Editing a nanobody against a Thermoprotei DNA-binding protein

The target was a DNA-binding protein, or possibly one domain of it, from the archaeal class Thermoprotei.

Target sequence: MIPVGAVVLSELARSRGSLLDRELYENVRKVMEAFGVELSRSEFNKILMTLELRGYIRVEGVKRDARIVHLVRIPHHRPHTRQHG

Starting nanobody sequence: QVQLVESGGGSVQAGGSLRLSCAASGQLSSDYILGWFRQAPGKEREGVAALLPIIGQTYYADSVKGRFTVSLDNAKNTVYLQMNSLKPEDTALYYCAAVEPVSIGGGYDEVKSYWGQGTQVTVSA

Predicted complex (target, then binder):
């Protein structure tokens, strides 16, 4: 129900726009588990690939098995927190 | 530390409407991930709606899309769930939840979740 990709973008946004892959995965996994949803590393990797293909993030390799995930943009077209009377 | 108190539940006939409220007694920051969940007897708890203020996005379970609307009133520190066109299968105990993500610059084992005690919604045919 809660899209994992949305949680990924939210975690990046609150972390000044970037996080190490390992830290991002752990944070997102813990958030999803707090809502009762398990998140495998494989599923997370697929989410990152999709977000990068759509231009929302960029994944940068910095060492043999270390990567940084950067927020590029958020799909922000219609506010959902709009006040109504 | 946040305490959540749901209200607005009750009994209603199919086709009716209810608005649930979730008042937070502590400070809700835009970093929190907010949601409504429900659990019917004999079923697993399921997510109904979510709101992620920092990215300005809302999400809904397919079973409620188009009928339910989640919103946040920052001034009142209150999350709402407007439920329209209610069906008997919407009968459940409804929970408000807030997840405080890992503290920026702090330990990432500090994902904290806060849950209300729930408010009962009963929809009769």
């Amino acid at each position: 129900m809660i899209p994992v990709g949305a949680v990924v973008l939210s975690e990046l946004a609150r972390s000044r726009g970037s996080l190490l892959d390992r830290e991002l995965y752990e944070n997102v996994r813990k958030v999803m588990e707090a809502f009762g949803v398990e998140l495998s590393r494989s599923e997370f990797n697929k989410i990152l690939m999709t977000l990068e293909l759509r231009g929302y993030i960029r994944v940068e390799g910095v060492k043999r098995d270390a990567r940084i995930v950067h927020l590029v943009r958020i799909p922000h077209h219609r506010p959902h927190t709009r006040q109504h009377g | 530390q946040v305490q959540l108190v749901e209200s607005g539940g009750g009994s209603v006939q199919a086709g009716g409407s209810l608005r649930l409220s979730c008042a937070a007694s502590g400070q809700l920051s835009s970093d929190y991930i907010l949601g409504w969940f429900r659990q019917a007897p004999g079923k697993e708890r399921e997510g109904v709606a979510a709101l992620l203020p920092i990215i300005g996005q809302t999400y809904y379970a397919d079973s409620v899309k188009g009928r339910f609307t989640v919103s946040l009133d920052n001034a009142k520190n209150t999350v709402y769930l407007q439920m329209n066109s209610l069906k008997p299968e919407d009968t459940a105990l409804y929970y408000c939840a807030a997840v405080e993500p890992v503290s920026i610059g702090g330990g990432y084992d500090e994902v904290k979740s806060y849950w209300g005690q729930g408010t009962q919604v009963t929809v009769s045919a």

The site lay mainly on the target's helices. It included a nonpolar surface formed by I2, P3, A6, V7, L9, V31, A34 and F35, a polar region around E11, R14, E23, N27 and K30, and a loop running from I74 to H77. The nanobody met it with its three binding loops (CDR1, CDR2 and CDR3) and part of its framework. Residues are numbered sequentially along each chain, without an antibody numbering scheme.

All structures and binding effects described here were predicted by computation, and none was measured. Each design was compared with the parent, meaning the best design up to that point, and its edits were discarded unless it became the new parent.

1. The edit I54→E placed an acid in CDR2, where isoleucine had rested against target S10, A13 and R14. The predicted effect was negative. Glutamate still reached A13 and R14 but lost S10, and binder I55 lost target A6. A new salt bridge between binder D31 and target R14 apparently could not make up for the poorer nonpolar fit.

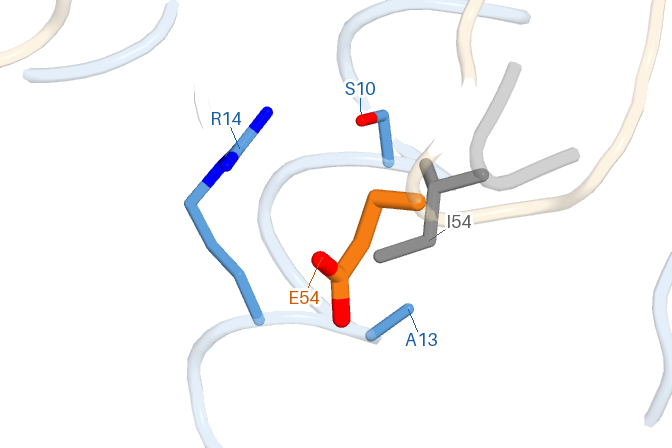
I54→E is shown beside target S10, A13 and R14, with the old side chain gray, the new one orange and target residues blue. The close-ups each come from a single predicted structure, whose polar contacts are dashed; the description keeps to bonds found in a majority of the models.

2. In CDR2, Q57→W replaced a glutamine that hydrogen-bonded to the backbone of target P75. This was predicted to diminish binding. Tryptophan lay against target A6, P75 and H77, but the hydrogen bond was gone and binder Y59 no longer touched A6. The added surface was probably worth less than the interactions it displaced.

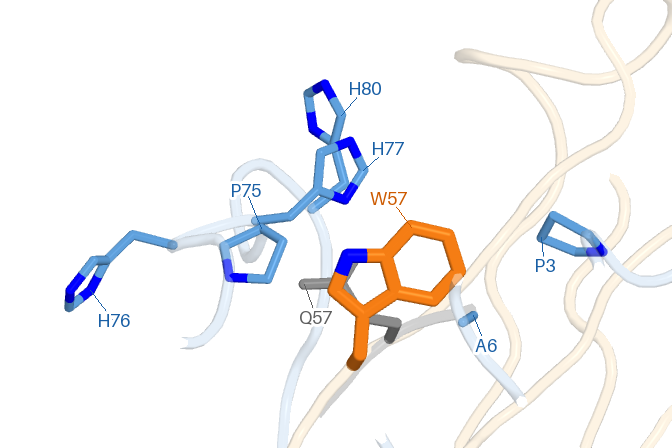
Q57→W is shown with target P3, A6, P75, H76, H77 and H80.

3. The edit P53→S changed a CDR2 proline that had no lasting contact with the target. It was predicted to destabilize the complex. Serine made no regular contact either, while binder I55 lost target A6. Because proline restricts the backbone, it may have positioned its neighbors better than a small, flexible residue could.

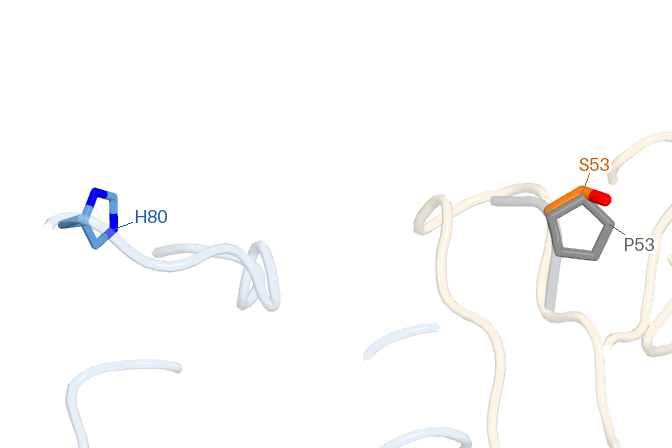
P53→S is shown with target H80.

4. This design combined P53→F and Y59→F in CDR2 with Y108→P in CDR3. Binder P53 had stood clear of the target, Y59 had touched target P3 and A6, and Y108 had touched target N27 and made a backbone hydrogen bond to K30. Predicted binding was essentially unchanged. F59 kept the tyrosine's contacts, whereas F53 and P108 had no consistent partner. A new salt bridge from binder D109 to target K30 may have offset the loss at position 108.

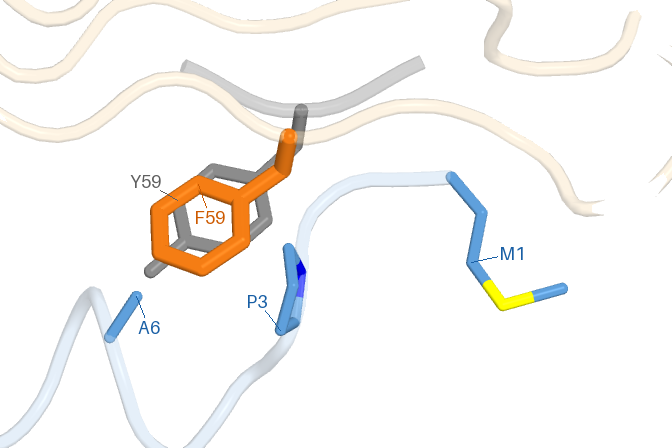
Y59→F is shown with target M1, P3 and A6.

5. With L52→T, a shorter and more polar residue replaced the CDR2 leucine lying against target A6 and V7. The edit was predicted to diminish binding. Threonine reached only A6, the nanobody shifted on the target, and binder I55 lost target S10. Threonine probably covered this nonpolar patch too poorly to hold the loop in place.

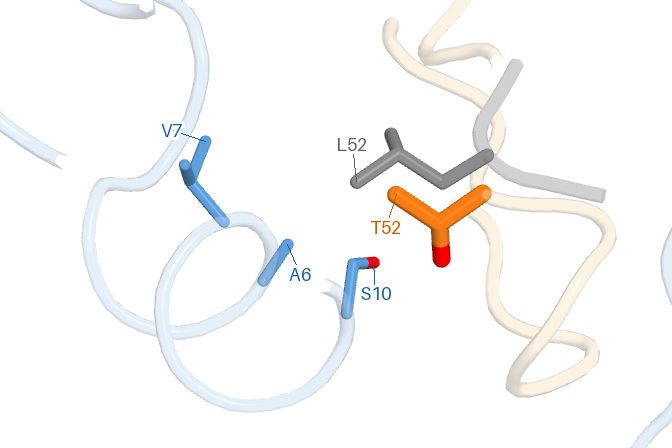
L52→T is shown with target A6, V7 and S10.

6. The edit I55→Y enlarged a CDR2 side chain nestled among target A6, L9, S10 and I74. Its predicted effect was negative. The nanobody could not be placed reliably, so the tyrosine's contacts were unknown. A poor fit of the large ring into the isoleucine's space was a plausible but unconfirmed cause.

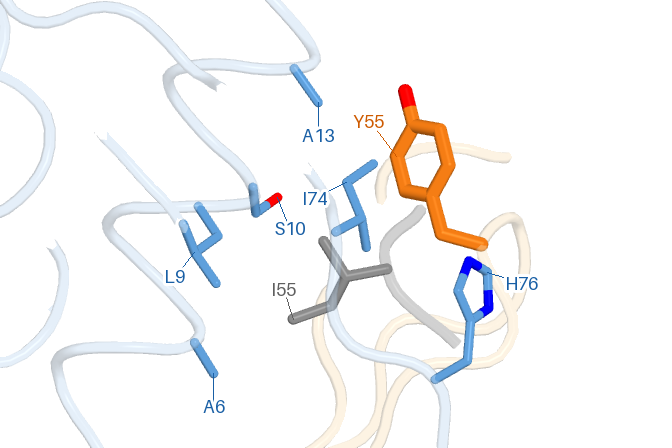
I55→Y is shown with target A6, L9, S10, A13, I74 and H76.

7. In I54→D, aspartate replaced the CDR2 isoleucine that touched target S10, A13 and R14. This was predicted to destabilize the complex severely. No dependable binding arrangement emerged from which to read contacts. Taken with design 1, the result suggested that this position preferred a nonpolar side chain to an acid, despite the positive charge of R14 nearby.

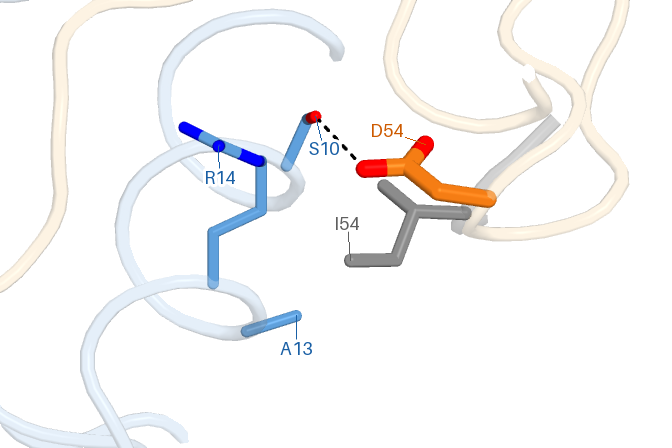
I54→D is shown with target S10, A13 and R14.

8. The edit L52→Y introduced an aromatic ring where the CDR2 leucine met target A6 and V7. The predicted effect was negative. Tyrosine kept both partners, but binder I55 lost target S10. Its bulk may have nudged the loop, or its hydroxyl may have suited the nonpolar surroundings poorly; the contacts did not settle which.

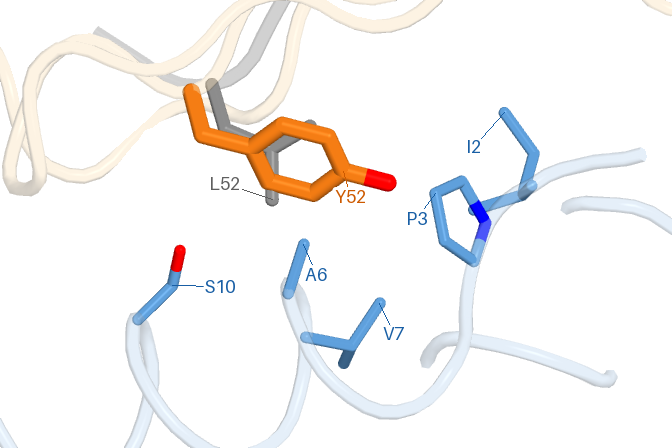
L52→Y is shown with target I2, P3, A6, V7 and S10.

9. The edit G56→R added a long, positively charged side chain at a CDR2 position with no regular target partner. It was predicted to boost binding, and this design became the parent. Arginine made no lasting contact either, and binder Y108 lost its backbone hydrogen bond to target K30. The contacts did not explain the gain, although replacing glycine could have steadied the loop.

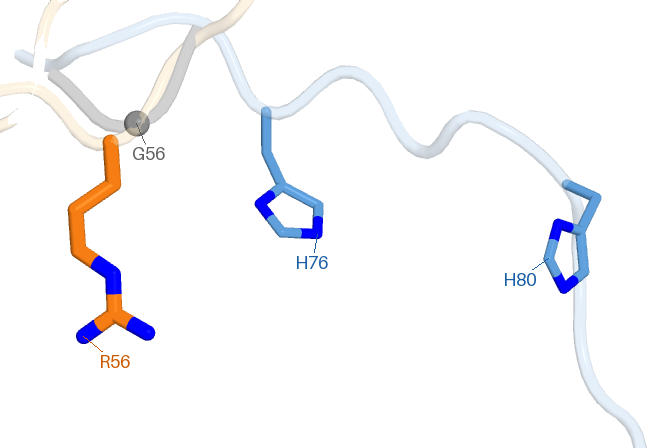
G56→R is shown with target H76 and H80.

10. This design joined I33→F in CDR1, Y59→R in CDR2 and E110→G in CDR3. In the parent, I33 touched target F35, Y59 touched target P3 and A6, and E110 only grazed target K30. Together the edits were predicted to diminish binding. F33 spread across target V7, S10, E11, V31 and F35, R59 kept only P3, and G110 still grazed K30. Binder V102 lost a backbone hydrogen bond it had made to target R14 in the parent. The losses may have outweighed the broader contact at position 33, but no single edit could be blamed.

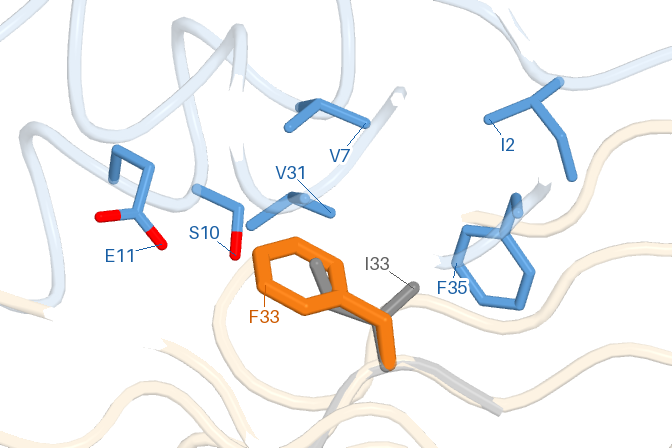
I33→F is shown with target I2, V7, S10, E11, V31 and F35.

11. The edit I55→V trimmed one carbon from the CDR2 side chain seated among target A6, L9, S10 and I74. The predicted effect was strongly negative. Valine kept the other partners but lost A6, and the backbone hydrogen bond between binder V102 and target R14 disappeared. Since the larger tyrosine had also fared poorly, this spot seemed closely matched to isoleucine's size and shape.

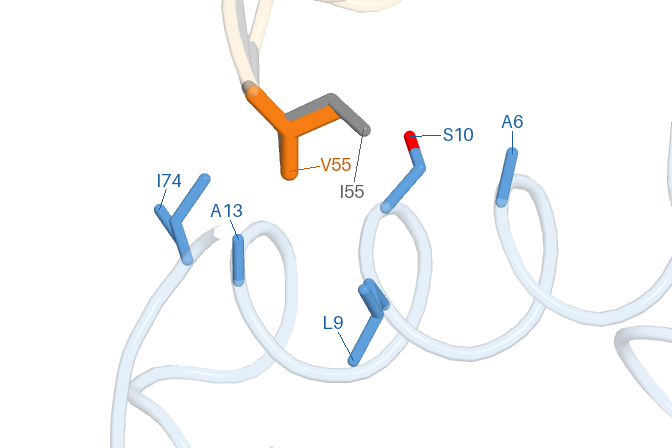
I55→V is shown with target A6, L9, S10, A13 and I74.

12. In CDR3, D109→S put a small neutral residue in place of an aspartate that only brushed target K30. The edit was predicted to stabilize the complex greatly, and it joined R56 in the new parent. Serine hydrogen-bonded to target R14 and made backbone hydrogen bonds to target N27 and K30. Although binder V102 lost its bond to R14, binder S103 gained one, binder G107 formed a backbone hydrogen bond to N27, and binder P101 reached target E11. The smaller, uncharged side chain probably let CDR3 settle against the polar region.

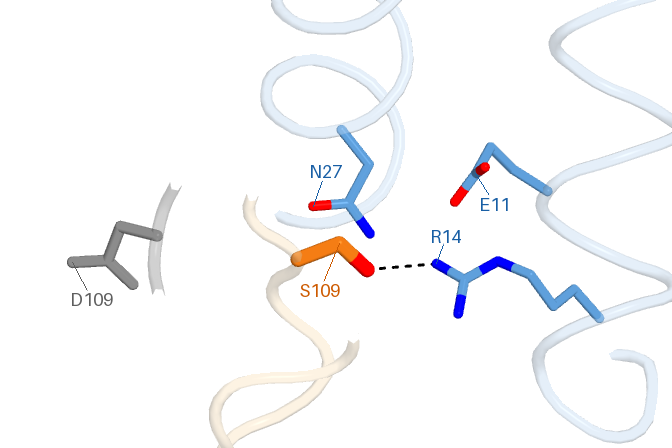
D109→S is shown with target E11, R14 and N27, with the old binder superimposed on the new pose.

13. The edit S30→N altered a CDR1 serine that had no persistent target contact. The predicted effect was neutral. Asparagine found no partner either, as might be expected for an exchange of polar residues outside the interface.

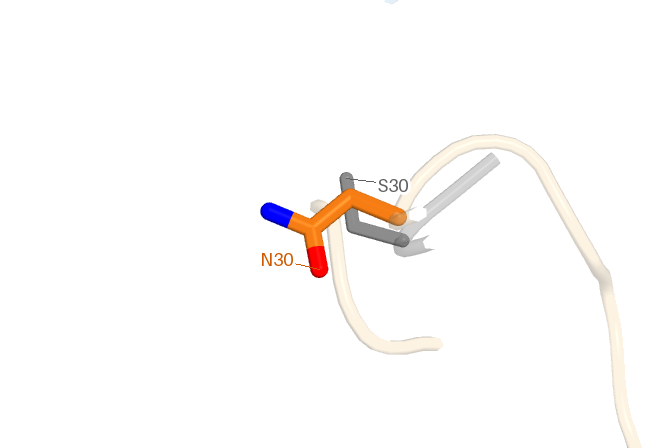
S30→N is shown with no target residue near enough to draw.

14. This design combined A50→P in CDR2 with Y108→F and S109→R in CDR3. Binder A50 had touched target I2, Y108 by now lay against target E23 and E26, and S109 bonded to target R14, N27 and K30. The combination was predicted to diminish binding sharply. P50 kept I2, and F108 added target R22. R109 retained the backbone bonds, formed a salt bridge with target E11 and hydrogen-bonded to target S15 and the R14 backbone, but it brought its positive charge close to that of R14. Binder D31 exchanged its packing against R14 for a backbone hydrogen bond, and binder V99 lost target V31 and A34. Charge repulsion, lost nonpolar contact or strain from the proline could each have contributed.

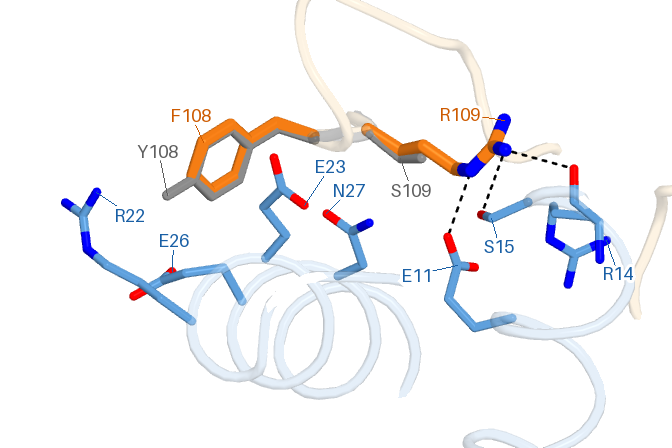
S109→R and Y108→F are shown with target E11, R14, S15, R22, E23, E26 and N27.

15. The edit G106→N gave a side chain to a CDR3 glycine that skimmed target E23. Binding was predicted to stay about the same. Asparagine's contact with E23 was equally marginal, which suggested that there was room here but little for it to grip.

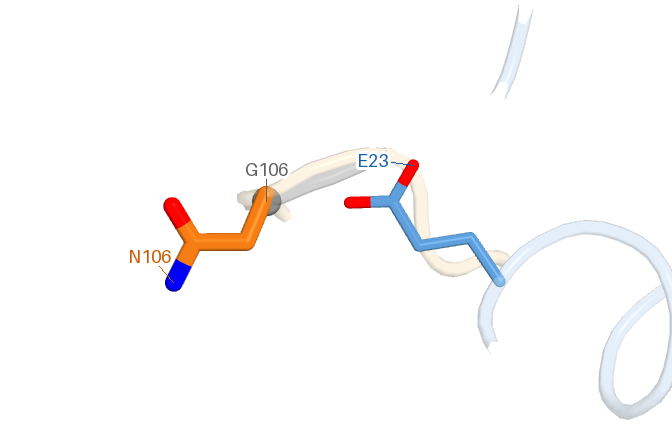
G106→N is shown with target E23.

16. Made alone, Y108→F removed the hydroxyl from the CDR3 ring lying against target E23 and E26. It had no appreciable predicted effect. Phenylalanine kept those partners and added target R22, while binder A97 gained contact with target F35. The hydroxyl therefore seemed dispensable, and the penalty in design 14 more likely involved the other edits.

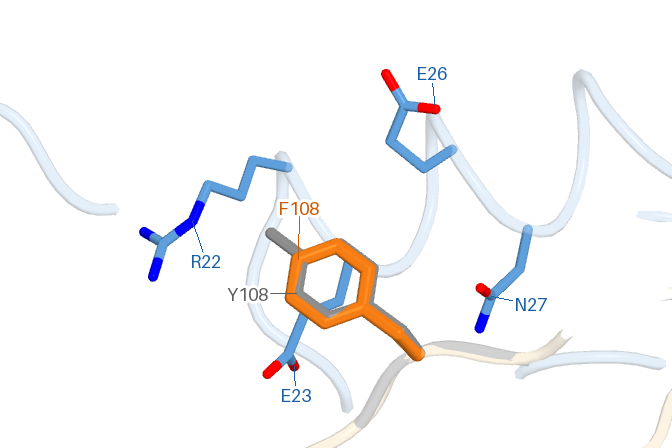
Y108→F is shown with target R22, E23, E26 and N27.

17. With P101→N, a polar amide replaced the CDR3 proline resting against target E11 and R14. This was predicted to destabilize the complex. Asparagine hydrogen-bonded to both residues and still leaned on R14, but binder I33 lost a contact the parent had made with target V31. The new bonds may not have repaid the cost of shedding bound water and giving up proline's rigidity.

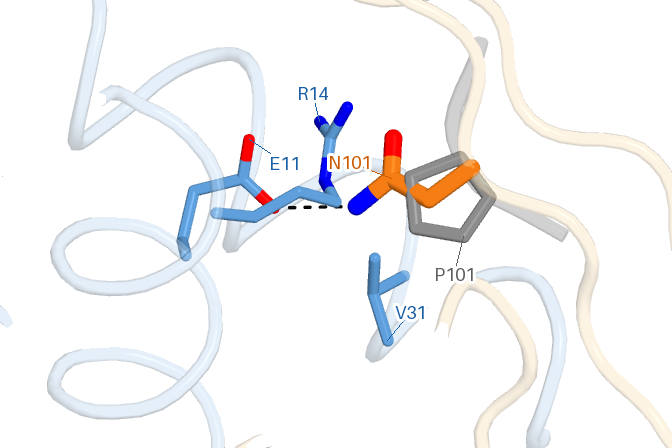
P101→N is shown with target E11, R14 and V31.

18. The edit V111→R introduced a long, charged side chain where a CDR3 valine sat against target K30 and V31. A large negative effect was predicted. Arginine made no lasting contact, and several interactions gained in design 12 disappeared: binder P101 with target E11, binder S103 with target R14, and binder G107 with target N27. Its bulk, and its like charge near K30, probably displaced the loop.

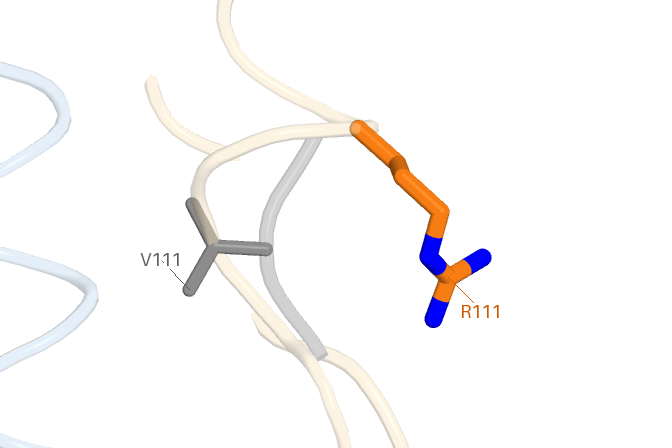
V111→R is shown with the old binder superimposed on the new pose and no target residue near enough to draw.

19. This design brought together D31→E in CDR1, L52→F in CDR2 and E100→R in CDR3. In the parent, D31 touched target R14, L52 touched only target A6, and E100 had no regular partner. The predicted effect was positive, and all three edits were kept. E31 stayed against R14, F52 covered target P3, A6 and V7, and R100 remained unengaged. Binder I33, A50 and I54 lost contact with target V31, I2 and S10, respectively. Phenylalanine may have covered the nonpolar patch without the burden of tyrosine's hydroxyl, but its contribution could not be separated from those of the other edits.

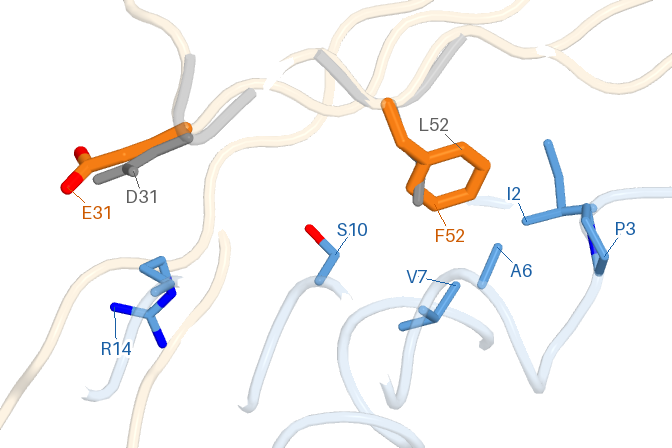
L52→F and D31→E are shown with target I2, P3, A6, V7, S10 and R14.

Design 19 was the best overall, carrying D31→E, L52→F, G56→R, E100→R and D109→S. Together these edits were predicted to boost binding greatly over the starting nanobody, and the interface was modelled with confidence.

Final nanobody sequence: QVQLVESGGGSVQAGGSLRLSCAASGQLSSEYILGWFRQAPGKEREGVAALFPIIRQTYYADSVKGRFTVSLDNAKNTVYLQMNSLKPEDTALYYCAAVRPVSIGGGYSEVKSYWGQGTQVTVSA

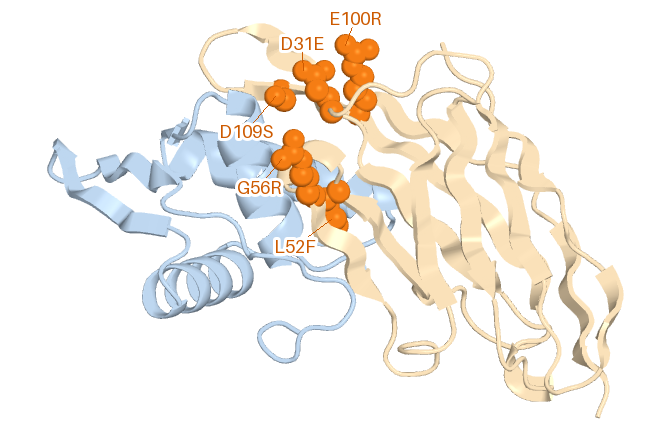
The final complex is shown with the target pale blue, the binder pale orange and the side chains that differ from the start as orange spheres.

Against this target, the predictions favored closely fitting nonpolar side chains in CDR2. Binder I55 sat among target A6, L9, S10 and I74, and binder I54 lay beside target A13 and R14. Position 52 suited leucine or, in the combination tested, phenylalanine. Binder Q57 supplied a hydrogen bond to the target P75 backbone, and an aromatic ring at position 59 covered target P3 and A6. Arginine was preferred to glycine at position 56 for no evident structural reason. Nearby, binder I33, F37, V99 and W115 surrounded target F35, although none was edited alone.

In CDR3, the predictions favored compact residues that let the loop hydrogen-bond to target R14, N27 and K30: serine at 109, proline at 101 and valine at 111, supported by binder S103 and G107. Binder positions 30, 106 and 108 tolerated the single edits tried. The changes to avoid were acids at 54, valine or tyrosine at 55, hydroxyl-bearing residues at 52, serine at 53, tryptophan at 57, asparagine at 101 and arginine at 111. Extra contacts at one residue were a poor guide to predicted binding, because they often came with losses elsewhere in the interface.